# Side-chain changes in a minibinder against rare lipoprotein A

The target was rare lipoprotein A from Crossiella.

Target sequence: MPRRLFPLLAATTLLLAGPGVAAADPSGPPVLDCKASWYGVEGQPDRMTAYGERFDRLAMTTGARDWGHNTLLRVTWTGTGKSVEVRVNDFSPNAEAHPERCVNLTWAAFGALAPQSAGVLPVRVERLN

Starting minibinder: MSNLYEEVVKKVEENELKPTGKSYEFEIEFMMDGEELEQIAEFELIDEDGEIVIYNISPSPID

None of these binders was made or assayed, so every structure and binding effect described is a prediction.

## The second strand and its neighbors

The first variant, M32F, was a far poorer predicted binder than the starting design. In the binder's first strand, M32 had rested against target W38, Q116 and S117, whereas the variant could not be placed reliably on the target. A flexible methionine may fit this space in a way that a rigid ring cannot.

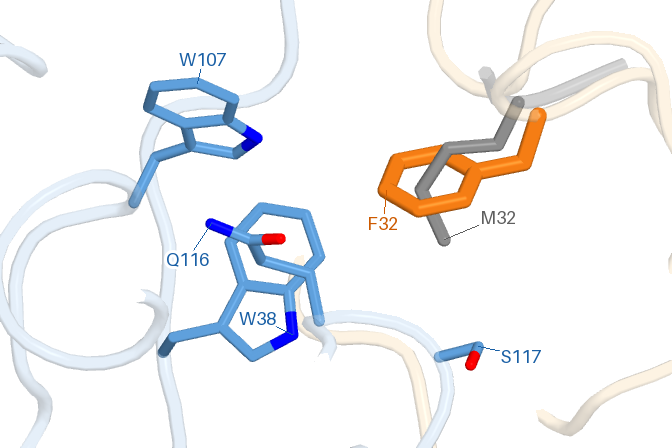
M32F beside target W38, W107, Q116 and S117, with the old side chain gray, the new one orange and target residues blue. These views use one predicted model apiece and draw its polar contacts as dashes; the text counts only contacts that most of the models share.

With Q39Y, in the second strand, predicted affinity fell sharply. The binder's glutamine had hydrogen-bonded to the backbone of target S117, and with tyrosine no dependable binding position emerged. The bulkier ring was probably ill suited to reproducing that bond.

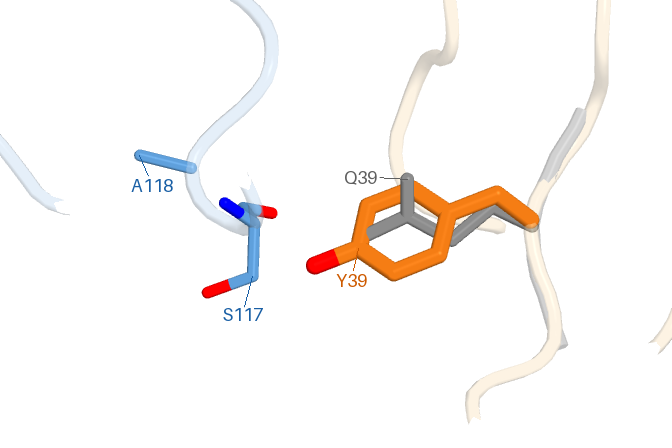
Q39Y laid onto the earlier design's pose, near target S117 and A118.

Y55W, in the third strand, came out ahead in the prediction and became the working design. The tyrosine had lain against target R47, while tryptophan also reached target Y39, Q44 and F55, suggesting that its larger ring covered this patch more fully. Backbone hydrogen bonding to target Q44 moved from binder I54 to N56 and I57, and binder E42 lost its salt bridge with target R101.

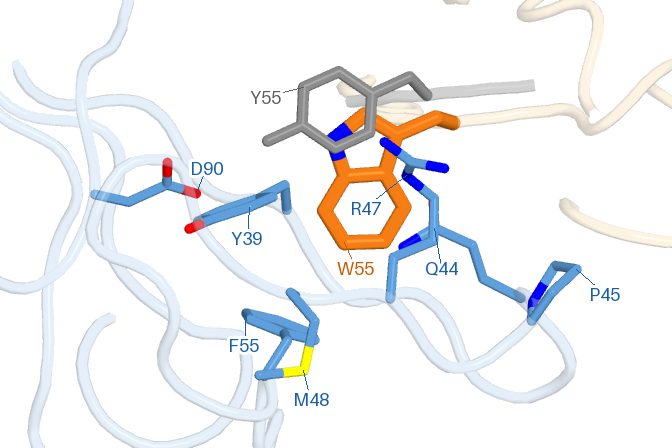
Y55W among target Y39, Q44, P45, R47, M48, F55 and D90.

I46L, in the second strand, was predicted to bind much more weakly than the working design. Isoleucine had leaned on target R47, but leucine made no lasting contact and the binder shifted. Binder W55 left target Q44, R47 and F55 for S92 and N104. Isoleucine branches close to the backbone, which suits a strand and may have helped hold the original arrangement.

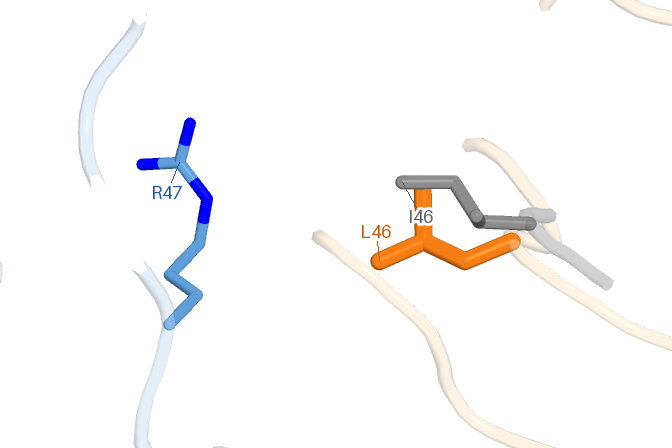
I46L next to target R47.

## The helix and the flanks of the sheet

L4F, in the binder's helix, was predicted to be severely damaging. Both side chains touched target V41, and binder E42 even regained its salt bridge with target R101, so the contacts did not explain the loss.

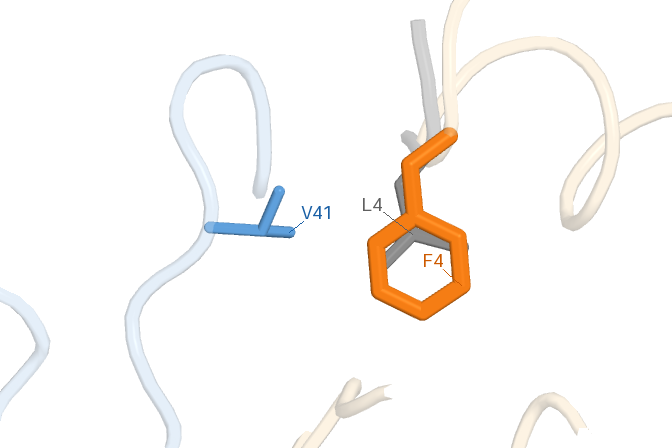
L4F next to target V41.

S58F, in the fourth strand, also fell far behind in the prediction. Serine had hydrogen-bonded to the backbone of target W38, whereas phenylalanine lay against target H98 and N104. Binder W55 lost target Y39, and backbone bonding to target Q44 reverted from binder N56 and I57 to I54. The ring seemed to trade a well-placed polar bond for bulk that disturbed its neighbors.

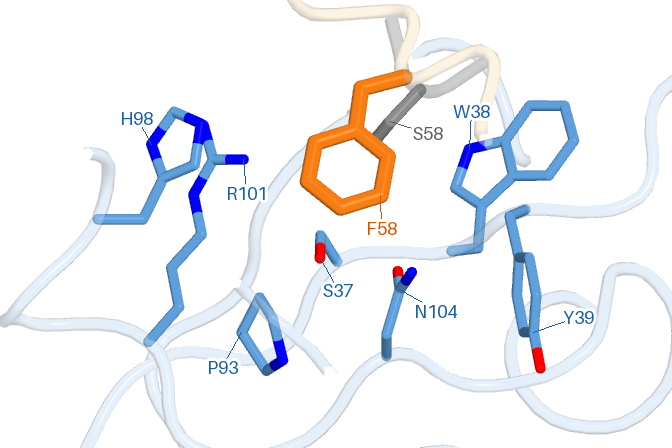
S58F with target residues including W38, Y39, H98 and N104.

L4M+I46Q was a poorer predicted binder. In the helix, methionine still met target V41, but glutamine at binder position 46 lost the contact with target R47, and binder W55 came away from target Y39, Q44 and F55. The resemblance to I46L suggested a role for position 46, although the two changes were not separated.

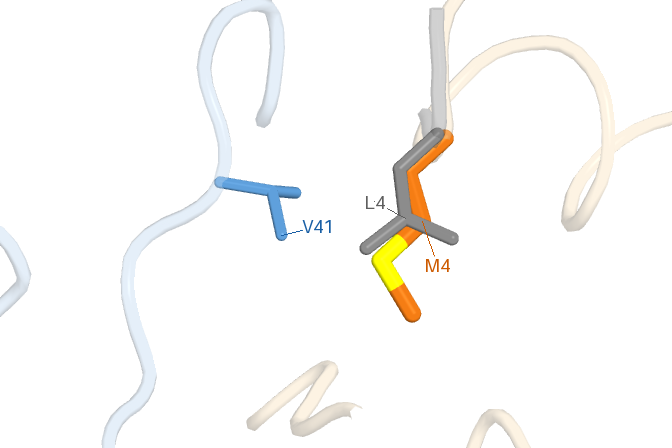
The L4M change beside target V41.

Predicted affinity rose with S23V+E42D, and both changes entered the working design. In a binder loop, S23 had made no sustained contact, whereas valine settled against target N94 and A97. In the second strand, aspartate kept the hydrogen bond to target H98, also lay against that residue, and restored the salt bridge with target R101. Either the added nonpolar contact or the shorter acid could have been responsible.

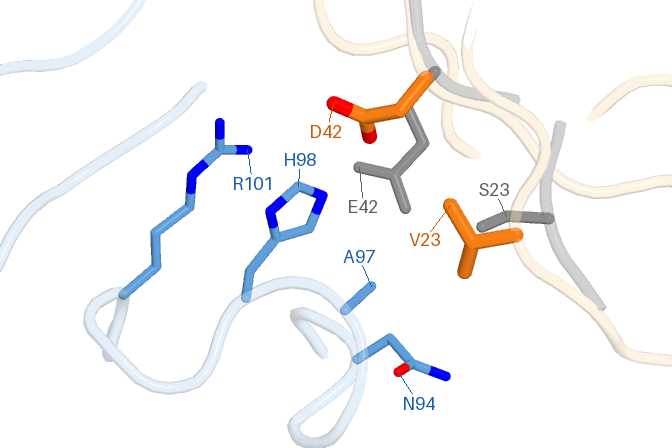
S23V and E42D facing target N94, A97, H98 and R101.

## The central loop and the surrounding strands

N56K, in the loop after the third strand, was predicted to bind more tightly and was carried forward. Like asparagine, lysine touched target Y39 and kept the backbone hydrogen bond to target Q44. It added contact with target S92, a salt bridge with D90 and a hydrogen bond to the backbone of F91. Its length presumably brought a positive charge within reach of these oxygen atoms.

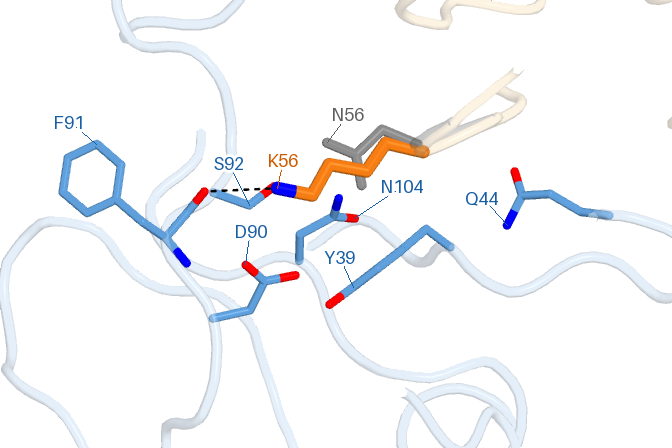
N56K with target Y39, Q44, D90, F91, S92 and N104.

D42S was predicted to be tolerated, with no clear gain, and was not kept. Serine gave up the aspartate's bonds to target H98 and R101 and only grazed H98. Binder E25 formed a hydrogen bond to that histidine, perhaps compensating, while binder I57 lost its packing against target Q44. The salt bridge thus appeared dispensable, which hinted that V23 had mattered in the earlier pair.

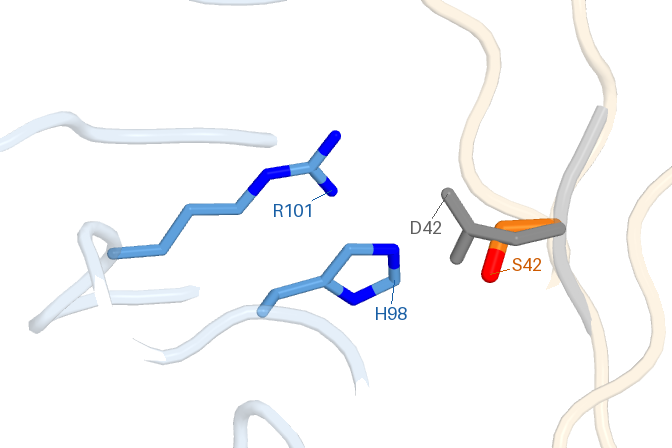
D42S near target H98 and R101.

Q39S+I57N came out far behind in the prediction. Binder Q39 had bonded to the backbone of target S117, and I57, in the loop, had contacted target V41 and Q44, but the variant had no reliable placement. Serine may have been too short for the bond, or asparagine too polar for V41, and neither change was tried alone.

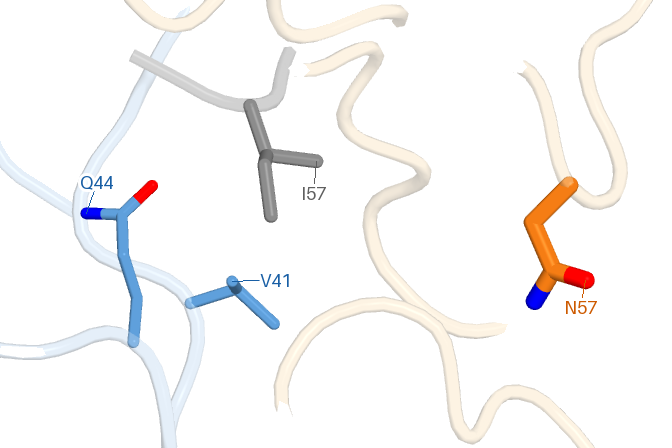
I57N laid onto the earlier design's pose, near target V41 and Q44.

I54K+I57F likewise brought a large fall in predicted affinity. Binder I54, in the third strand, had only brushed target Q44 and P45, while I57 lay against V41 and Q44. How the variant would bind remained uncertain. Both variants that replaced I57 were consistent with a need for its compact, nonpolar shape, but each carried a second change.

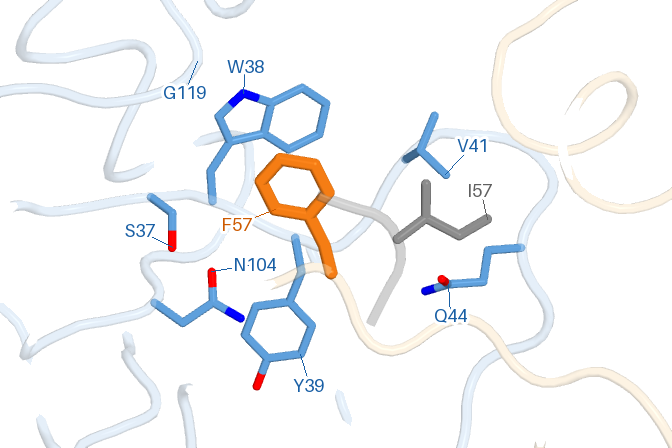
I57F laid onto the earlier design's pose, with target residues including Y39, V41 and Q44.

W55F+K56N was predicted to bind more weakly. Of the tryptophan's partners, phenylalanine retained only target R47, while asparagine lost the bonds to target Q44, D90 and F91 and made just glancing contacts. Binder I46 also left target R47. The pair essentially undid the earlier gains at both positions, so each change probably contributed.

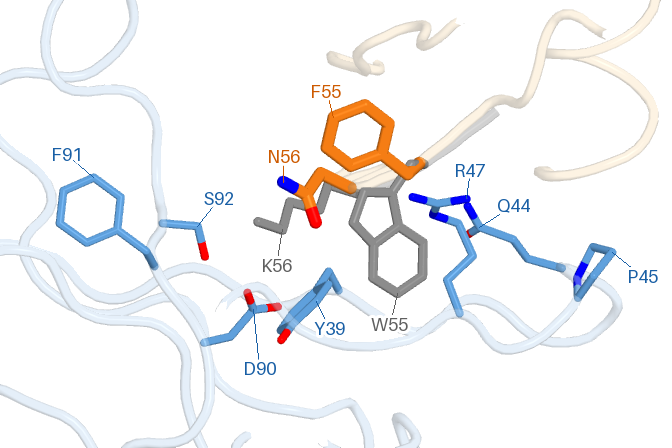
W55F and K56N with target residues including Y39, Q44, R47, D90 and F91.

E48D, in the second strand, left predicted affinity about the same and was not adopted. Both acids formed a salt bridge with target R47, whose long, flexible side chain could presumably meet either one.

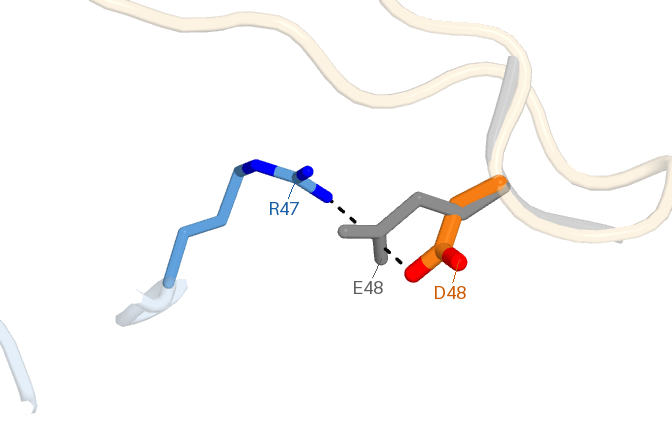
E48D beside target R47.

D42S+S58H came out behind in the prediction. Serine at binder position 42 again lost the bonds to target H98 and R101, and histidine exchanged the hydrogen bond to the backbone of target W38 for one to R101. Since D42S alone had been neutral, S58H was the likelier cause. As with S58F, a ring seemed a poor substitute for the small hydroxyl.

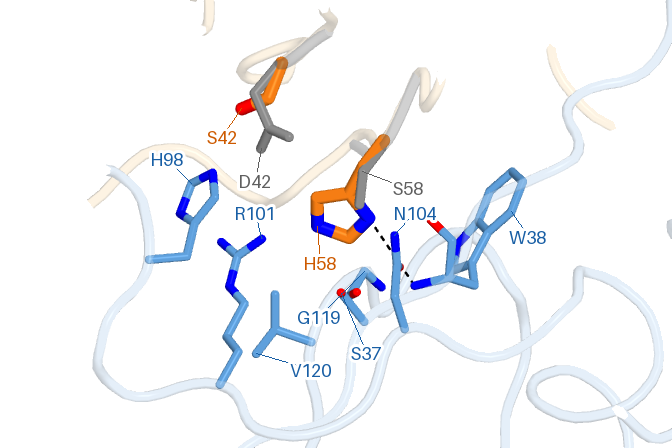
D42S and S58H with target residues including W38, H98 and R101.

W55L was a much poorer predicted binder. The tryptophan had spanned target Y39, Q44, R47 and F55, and with leucine the binder could not be positioned with any certainty. Together with the tyrosine and phenylalanine results, this suggested that the patch called for a broad aromatic face.

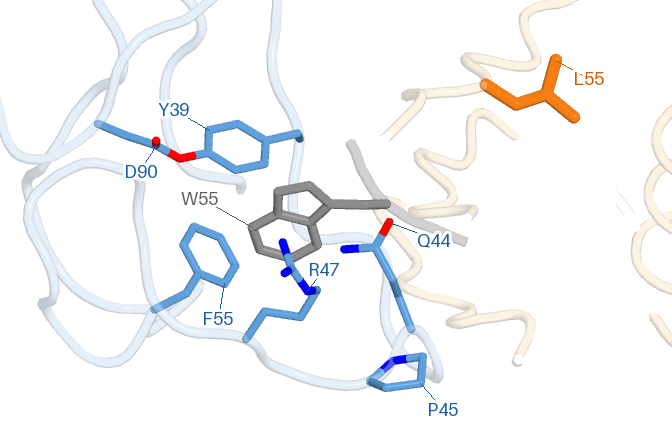
W55L laid onto the earlier design's pose, with target residues including Y39, Q44, R47 and F55.

## Along the second strand and the central loop

E35H, in the second strand, made no appreciable difference to predicted binding, and the working design stayed as it was. Neither side chain held a contact with the target, which probably explained the tolerance.

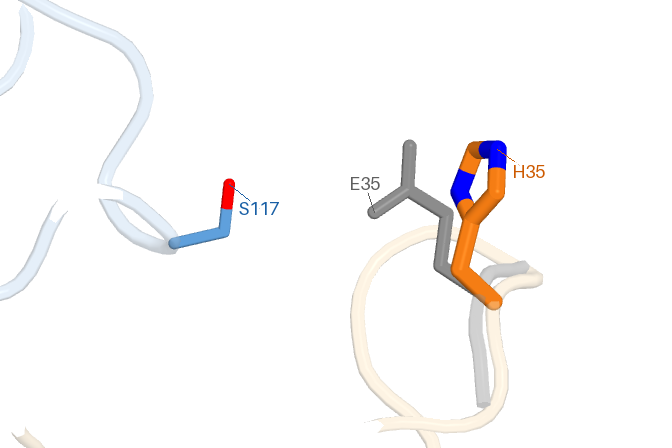
E35H with target S117.

Predicted affinity fell with D42E+K56A. Glutamate at binder position 42 reproduced the aspartate's contacts with target H98 and R101. Alanine kept the backbone bond to target Q44 but lost the lysine's contacts with Y39, D90, F91 and S92. This pointed to the missing lysine, in agreement with the gain from N56K alone.

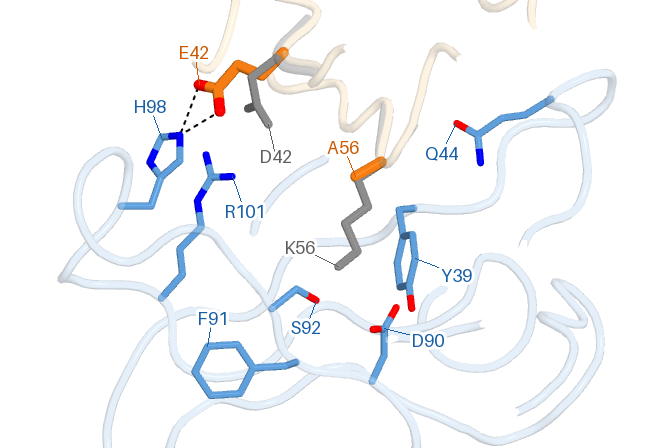
D42E and K56A with target residues including D90, F91, H98 and R101.

E44V, in the second strand, was predicted to be highly damaging. Binder E44 had no persistent target contact, yet the variant lacked a trustworthy placement. The contacts offered no explanation, and an effect on the binder's own fold was only a possibility.

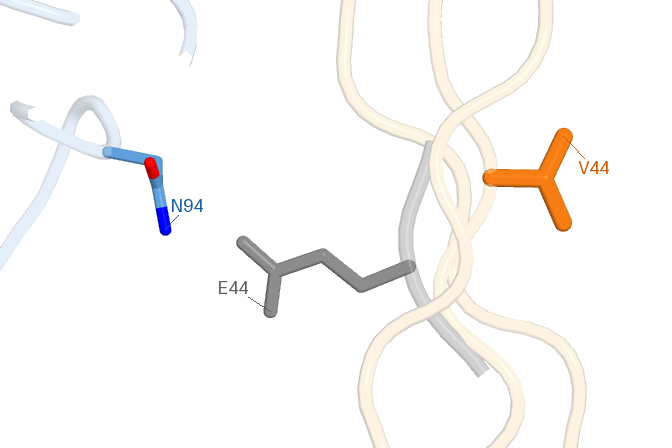
E44V laid onto the earlier design's pose, near target N94.

## The interface as a whole

The best design combined S23V, E42D, Y55W and N56K. It was a far better predicted binder than the starting design, and its interface was modelled with confidence.

Final minibinder: MSNLYEEVVKKVEENELKPTGKVYEFEIEFMMDGEELEQIADFELIDEDGEIVIWKISPSPID

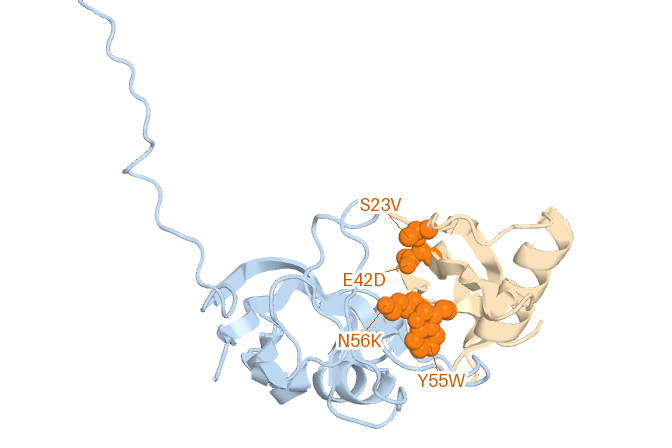
The final complex, with the target pale blue, the binder pale orange and side chains that differ from the start as orange spheres.

The predictions favored an interface centered on binder positions 55 to 58. These called for tryptophan across target Y39, Q44, R47 and F55, lysine reaching target D90 and the F91 backbone, probably isoleucine against target V41 and Q44, and serine bonding to the backbone of target W38.

Around this center, the favored binder residues were L4 at target V41, M32 at W38, Q116 and S117, Q39 at the S117 backbone, and I46 at R47. Binder V23 against target N94 and A97 was plausibly helpful, though never isolated. There was more freedom at binder position 48, where either acid served, at 42, which accepted serine, and at 35, which accepted histidine.

The predictions argued against aromatic rings at binder positions 4, 32, 39 and 58, smaller side chains at 55 and 56, and replacement of I46 even by leucine. They also disfavored valine at binder position 44, a warning that a residue without lasting target contacts was not necessarily free to change.